Nanobody design against an anti-sigma factor antagonist

The target is an anti-sigma factor antagonist from Umezawaea.

Target sequence: MEYPEFAVDERRQAGCAVVVVRGDVDSDTAPDVWVVARQALESKPVSLVVDCTGVTFFGSTGISLLLELSGVCREQGLPFRLVADTKTVLRPLEVMDLLREFVIVRDVAEAC

Starting nanobody, numbered sequentially along the chain: QVQLVESGGGPVEAGGSLRLSCAASGRTSNIIAMAWFRQAPGKEREFLSVLFLKRGFISIADSVKGRFTMSRDPAKITVYLQMNGLKPEDTAVYYCAATSPVDDDDDDGNEVYADWGQGTQVTVSS

Every structure and effect described here is a computed prediction, and none rests on a binding measurement.

1. D108V with Y113N, both in CDR3, is predicted to impair binding relative to the starting design. The binder's Tyr113 rests against target Met96, whereas the smaller, polar Asn113 only grazes target Val95. Val108 loses the aspartate's faint contact with target Arg91. The nanobody also shifts, bringing other framework residues up to target Asp97 and Arg100. Losing the ring against methionine is a likely cause, though neither change is tested alone. The starting design remains the current lead.

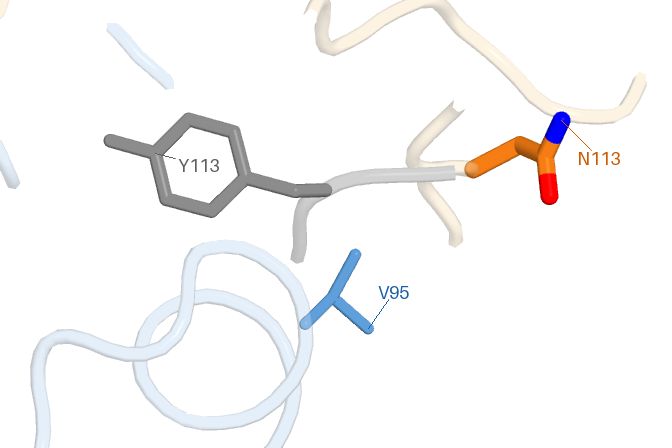
Y113N near target Val95, with the old binder laid onto the new pose, the old side chain in gray, the new one in orange and the target in blue. In every panel, a dashed line is a polar contact in that particular model; the text follows the consensus of the predictions, so the two can differ.

2. With F57V in CDR2, computed binding goes down sharply. The binder's Phe57 lies against target Leu67, Leu98 and Glu101, and with valine there the nanobody cannot be placed reliably. This suggests that the starting design depends on the ring's reach across the two leucines.

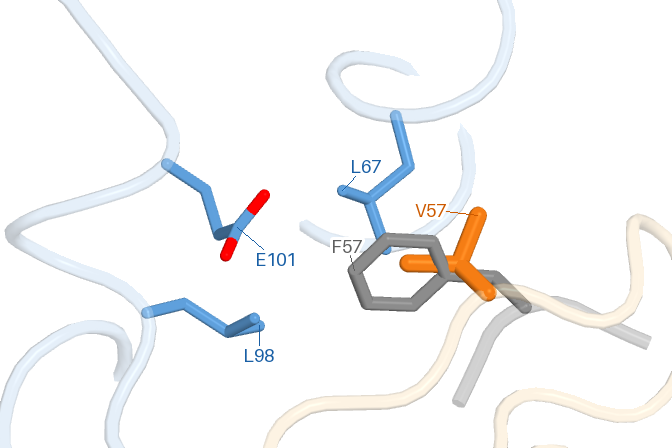
F57V beside target Leu67, Leu98 and Glu101.

3. N110M in CDR3 leaves predicted binding about the same. The binder's Asn110 forms a hydrogen bond with target Arg91, while methionine merely brushes target Val95, which binder Val112 stops touching. That hydrogen bond appears dispensable, but the change offers no advantage and is not kept.

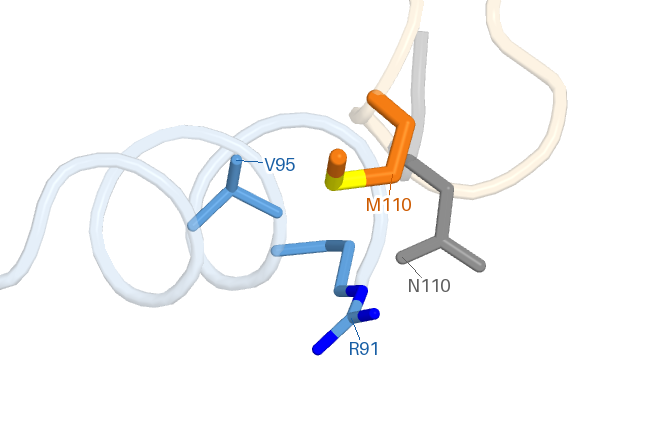
N110M with target Arg91 and Val95.

4. The variant carrying F52V and D103K is expected to be a much weaker binder. In the current lead, Phe52 of CDR2 nestles among target Ile63, Ser64, Leu67, Met96 and Leu98, and Asp103 of CDR3 touches the target's own Phe57. The variant has no dependable pose. Valine probably underfills this largely hydrophobic patch, although the charge reversal at 103 may contribute.

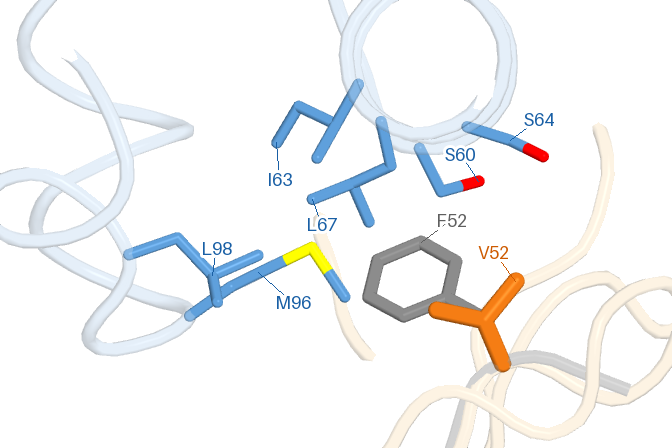
F52V laid onto the earlier pose, among target Ser60, Ile63, Ser64, Leu67, Met96 and Leu98.

5. Together, D106G and Y113F in CDR3 are predicted to improve binding. The binder's Phe113 keeps tyrosine's contact with target Met96, so the hydroxyl seems unnecessary. Position 106 has no lasting target contact before or after, and binder Ser59 loses a hydrogen bond to target Arg100. These contacts do not explain the gain; glycine might ease the loop's shape or reduce repulsion within its run of aspartates. Both changes are carried forward.

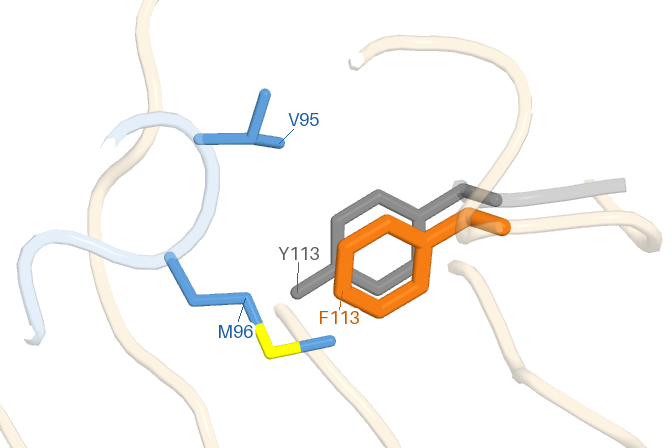
Y113F next to target Val95 and Met96.

6. Computed binding goes up with T99S and V112L, both in CDR3. The binder's Thr99 simply touches target Ser60, whereas Ser99 forms a hydrogen bond with it. Leu112 keeps valine's contacts with target Pro92 and Met96 and also reaches Gly59 and Val95. Elsewhere, binder Phe52 now meets target Ser60, and binder Ser59 bonds to the backbone of target Asp97. Fuller hydrophobic packing and the added hydrogen bonds may both help. This variant becomes the current lead.

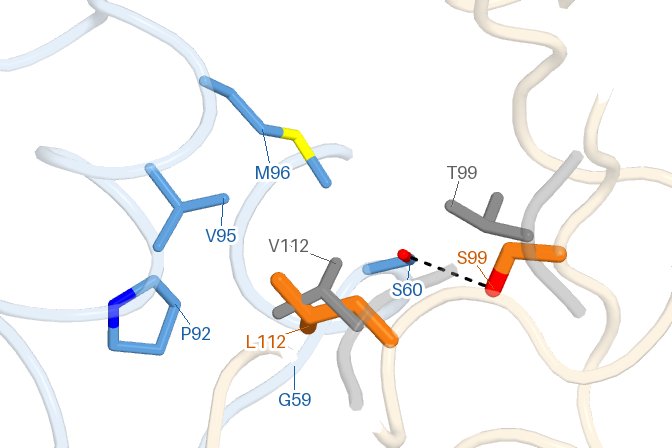
V112L and T99S with target Gly59, Ser60, Pro92, Val95 and Met96.

7. F57E plus L112S is predicted to destabilize the complex severely. No reliable binding geometry emerges. In the lead's pose, the binder's Glu57 would put a negative charge beside target Leu67, Leu98 and the like-charged Glu101, while Ser112 would leave target Pro92, Val95 and Met96 poorly covered. Either mismatch could be responsible.

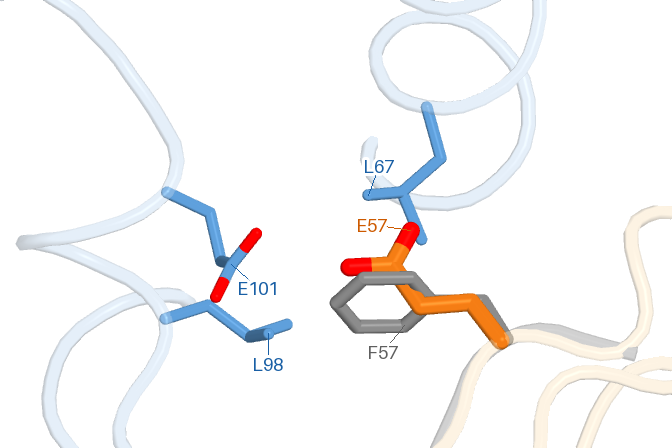
F57E laid onto the earlier pose, near target Leu67, Leu98 and Glu101.

8. Combining K54H and F57I in CDR2 is expected to give a weaker binder. The binder's Lys54 makes a salt bridge with target Glu68, which His54 replaces with a hydrogen bond. Ile57 holds on to target Leu67 but loses Leu98 and Glu101, though binder Ser59 picks up Leu98. Binder Asp104 also loses contacts with target Gly59 and Thr61. The missing charge pair is a plausible cost, but it cannot be separated from the effect of isoleucine.

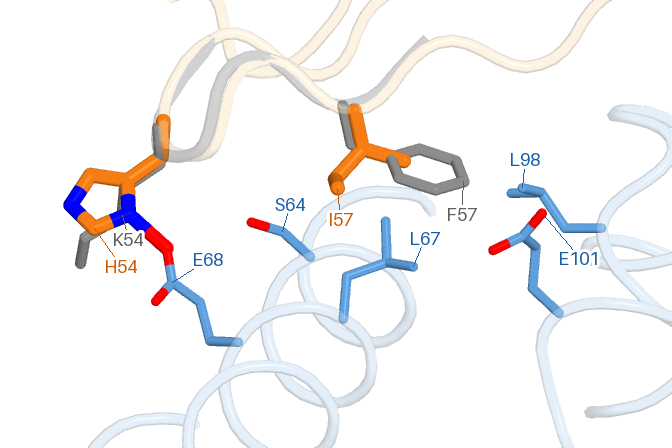
F57I and K54H with target Ser64, Leu67, Glu68, Leu98 and Glu101.

9. I32A in CDR1 with P101T in CDR3 sends computed binding far down. The binder's Ile32 covers target Ser60 and Thr61, while alanine reaches only Ser60. Pro101 sits against target Ser27, where threonine makes only glancing contact. Binder Asp104 also loses its hydrogen bonds to the backbone of target Ser60 and Thr61. Isoleucine's bulk, proline's rigidity or both may hold the loops in place here.

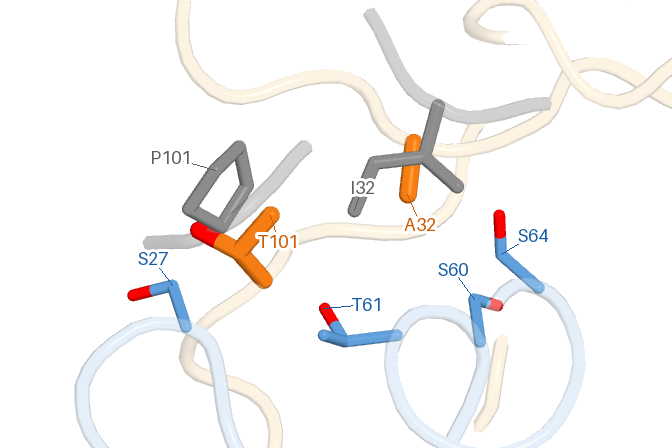
I32A and P101T with target Ser27, Ser60, Thr61 and Ser64.

10. F57V, now made in the lead from variant 6, has little effect on predicted binding. The binder's Val57 retains only target Leu67, while binder Ser59 takes up contact with target Leu98, and Asp104 in CDR3 loses some contacts. The same change is very costly in variant 2, so the four CDR3 changes adopted since seem to make the interface less reliant on this ring. The lead keeps Phe57.

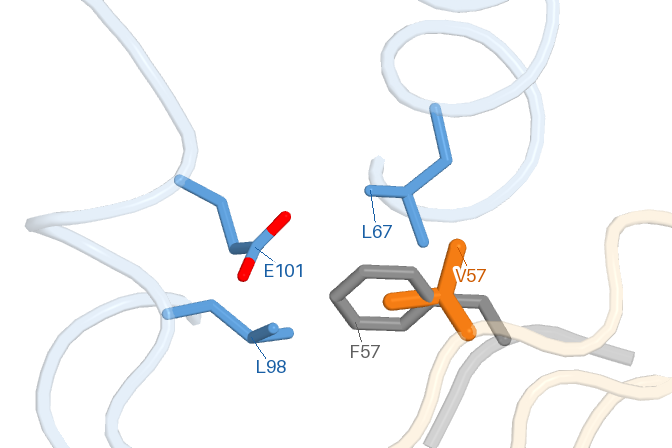
F57V alongside target Leu67, Leu98 and Glu101.

11. With D104T in CDR3, computed binding holds about level. The binder's Asp104 touches target Phe57, Gly59 and Thr61, and forms hydrogen bonds with the backbone of Ser60 and Thr61 and the Thr61 side chain. Threonine only skims target Phe57. A carboxylate suits the exposed backbone amides at the start of a helix, yet this network seems to add little, perhaps because it barely repays the cost of stripping water from the charge. The lead is unchanged.

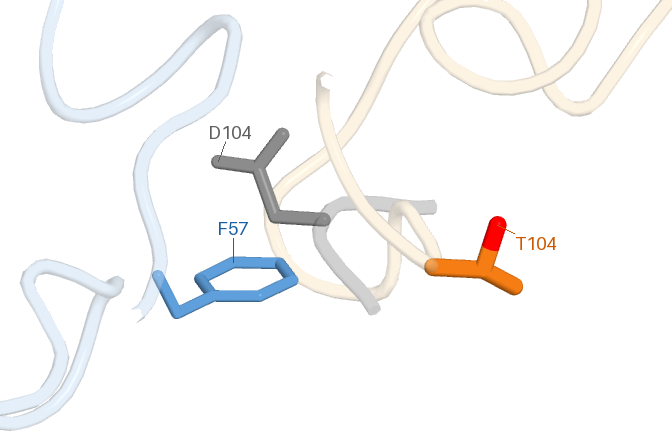
D104T near target Phe57, with the old binder laid onto the new pose.

12. F52P with D104N is predicted to impair binding greatly. The model finds no trustworthy placement for this variant. Proline removes the binder's ring from the patch around target Ile63, Leu67 and Met96 and may distort the CDR2 backbone. Since position 104 tolerates threonine, F52P is the likelier cause, though this variant does not isolate it.

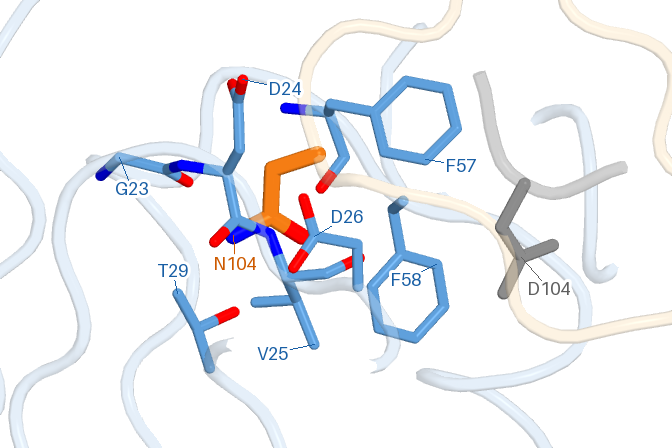
D104N laid onto the earlier pose, near target residues including Asp24, Asp26, Thr29 and Phe57.

13. The pair S99N and L112A is predicted to destabilize the complex. The binder's Asn99 loses serine's hydrogen bond and hardly meets target Ser60. Ala112 just grazes target Val95 and Met96, giving up leucine's contacts with Gly59 and Pro92. Size probably matters at both sites, with asparagine fitting less neatly and alanine falling short, but their shares are unknown.

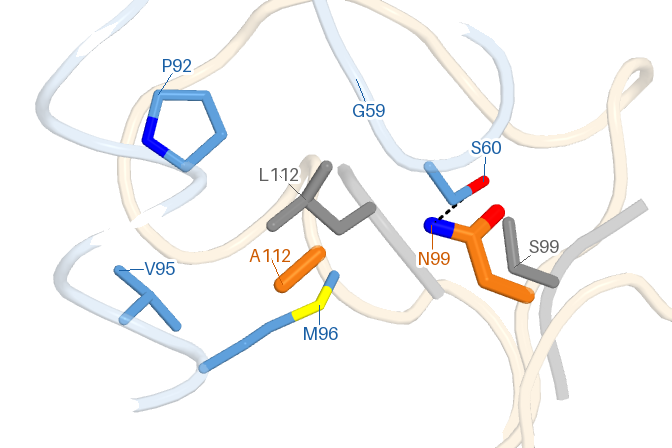
L112A and S99N with target Gly59, Ser60, Pro92, Val95 and Met96.

14. A variant with F57V and D107S is expected to bind about as well as the current lead. Again, binder Val57 touches only target Leu67, and binder Ser59 gains target Leu98. Position 107 in CDR3 has no stable target contact as either aspartate or serine, which fits the similarity to variant 10. Neither change is kept.

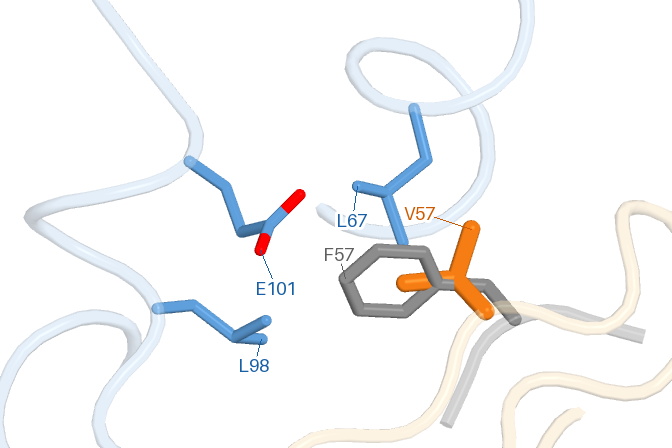
F57V facing target Leu67, Leu98 and Glu101.

15. Computed binding goes down steeply with F52N. The binder's Phe52 spans target Ser60, Ile63, Ser64, Leu67, Met96 and Leu98, and asparagine leaves no credible pose. This change isolates position 52. It agrees with the valine and proline variants in suggesting that the patch needs a large hydrophobic side chain.

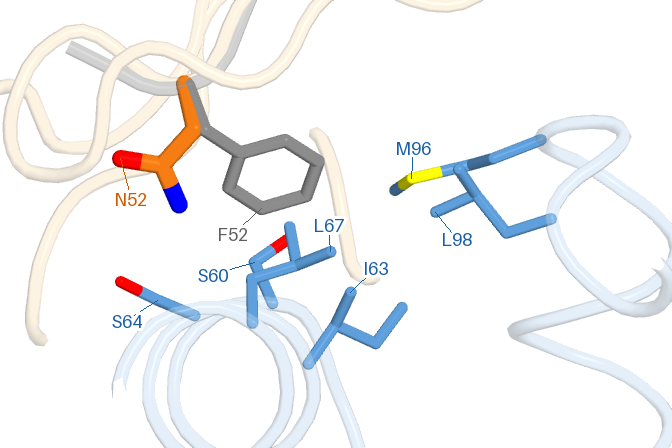
F52N laid onto the earlier pose, among target Ser60, Ile63, Ser64, Leu67, Met96 and Leu98.

16. V50L in CDR2 is expected to make a far weaker binder. Leucine keeps valine's contact with target Met96 and adds Leu98. However, binder Phe47 loses target Met96, and binder Ser59 loses its bond to the backbone of target Asp97. Binder Asp62 moves away from that like-charged aspartate, apparently without enough benefit. The extra bulk probably crowds a site that is already well filled.

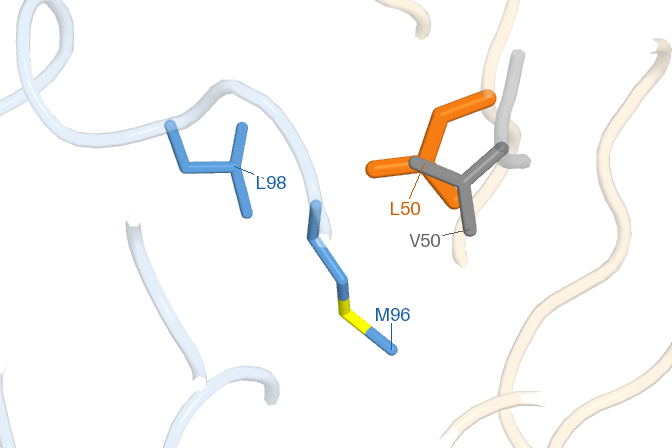
V50L against target Met96 and Leu98.

17. D104P is predicted to leave binding roughly unchanged. The binder's Pro104 makes no persistent target contact, so the aspartate's hydrogen bonds to target Ser60 and Thr61 all disappear. As with threonine, the implication is that they contribute little overall. The lead retains Asp104.

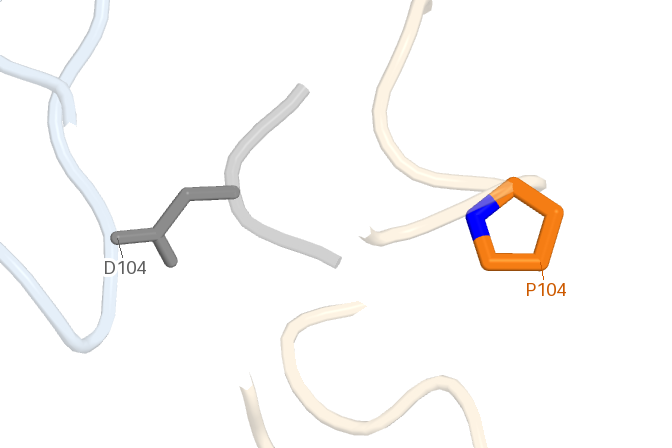
D104P with the old binder laid onto the new pose and no target residue close enough to draw.

18. I32S with D104L is predicted to destabilize the complex substantially. The binder's Ser32 trades isoleucine's packing against target Ser60 and Thr61 for a hydrogen bond to Ser60, and Leu104 has no lasting contact. Binder Pro101 and Leu112 lose target Ser27 and Gly59, respectively. Because other changes at 104 are tolerated, suspicion falls on shrinking Ile32, although leucine could carry its own penalty.

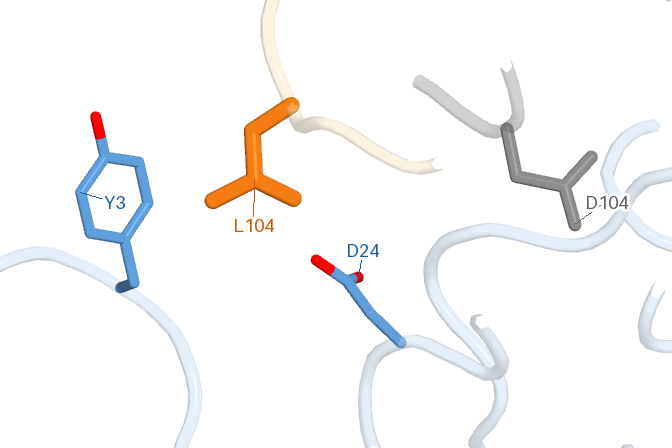
D104L near target Tyr3 and Asp24, with the old binder laid onto the new pose.

19. S59H in CDR2 is predicted to improve binding. Like serine, the binder's His59 forms a hydrogen bond with the backbone of target Asp97. It also bonds to that residue's side chain and lies against both Asp97 and Leu98, while binder Lys65 is no longer close to the like-charged target Arg100. The imidazole ring seems well suited to a spot where an acidic residue adjoins a hydrophobic one. The change is kept.

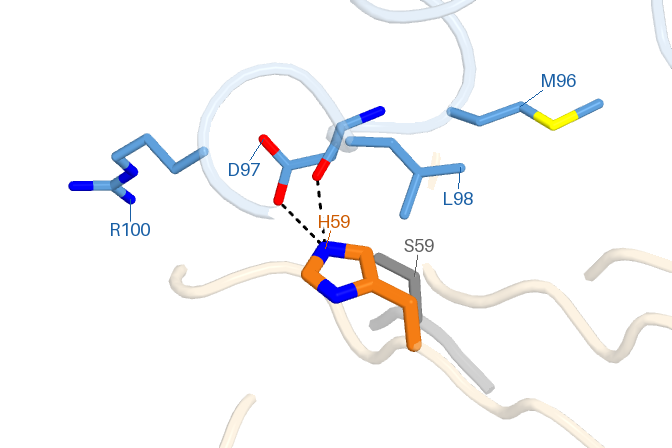
S59H with target Met96, Asp97, Leu98 and Arg100.

Variant 19 is the best design overall, carrying S59H, T99S, D106G, V112L and Y113F. It is expected to be a much stronger binder than the starting nanobody, and its interface is modelled with confidence.

Final sequence: QVQLVESGGGPVEAGGSLRLSCAASGRTSNIIAMAWFRQAPGKEREFLSVLFLKRGFIHIADSVKGRFTMSRDPAKITVYLQMNGLKPEDTAVYYCAASSPVDDDGDDGNELFADWGQGTQVTVSS

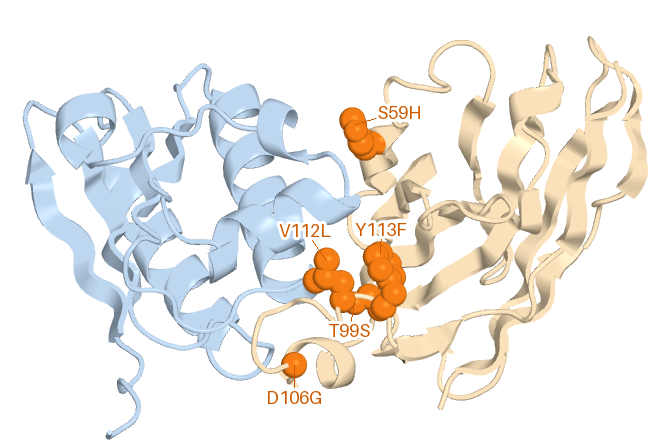
The final complex, with the target in pale blue, the binder in pale orange and the side chains that differ from the start as orange spheres.

The predictions favor a binder that covers the target's hydrophobic helical surface, formed by Ile63, Leu67, Pro92, Val95, Met96 and Leu98, with side chains of well-matched size. On the binder, the clearest preferences are a large hydrophobic ring at 52 and a compact valine at 50. Leucine at 112, phenylalanine at 113, isoleucine at 32 and proline at 101 also look favorable, though their evidence comes from paired changes. Binder Phe57 matters greatly in the starting design but can give way to valine once CDR3 is improved.

Around that core, the predictions favor histidine at 59 against target Asp97 and, less certainly, serine at 99 against target Ser60 and lysine at 54 opposite target Glu68. Binder Asp104 and Asn110 appear replaceable despite their hydrogen bonds. The changes to avoid, according to the predictions, are small or polar residues at binder position 52 and probably at 32, 112 and 113, extra bulk at 50, and possibly a negative charge at 57.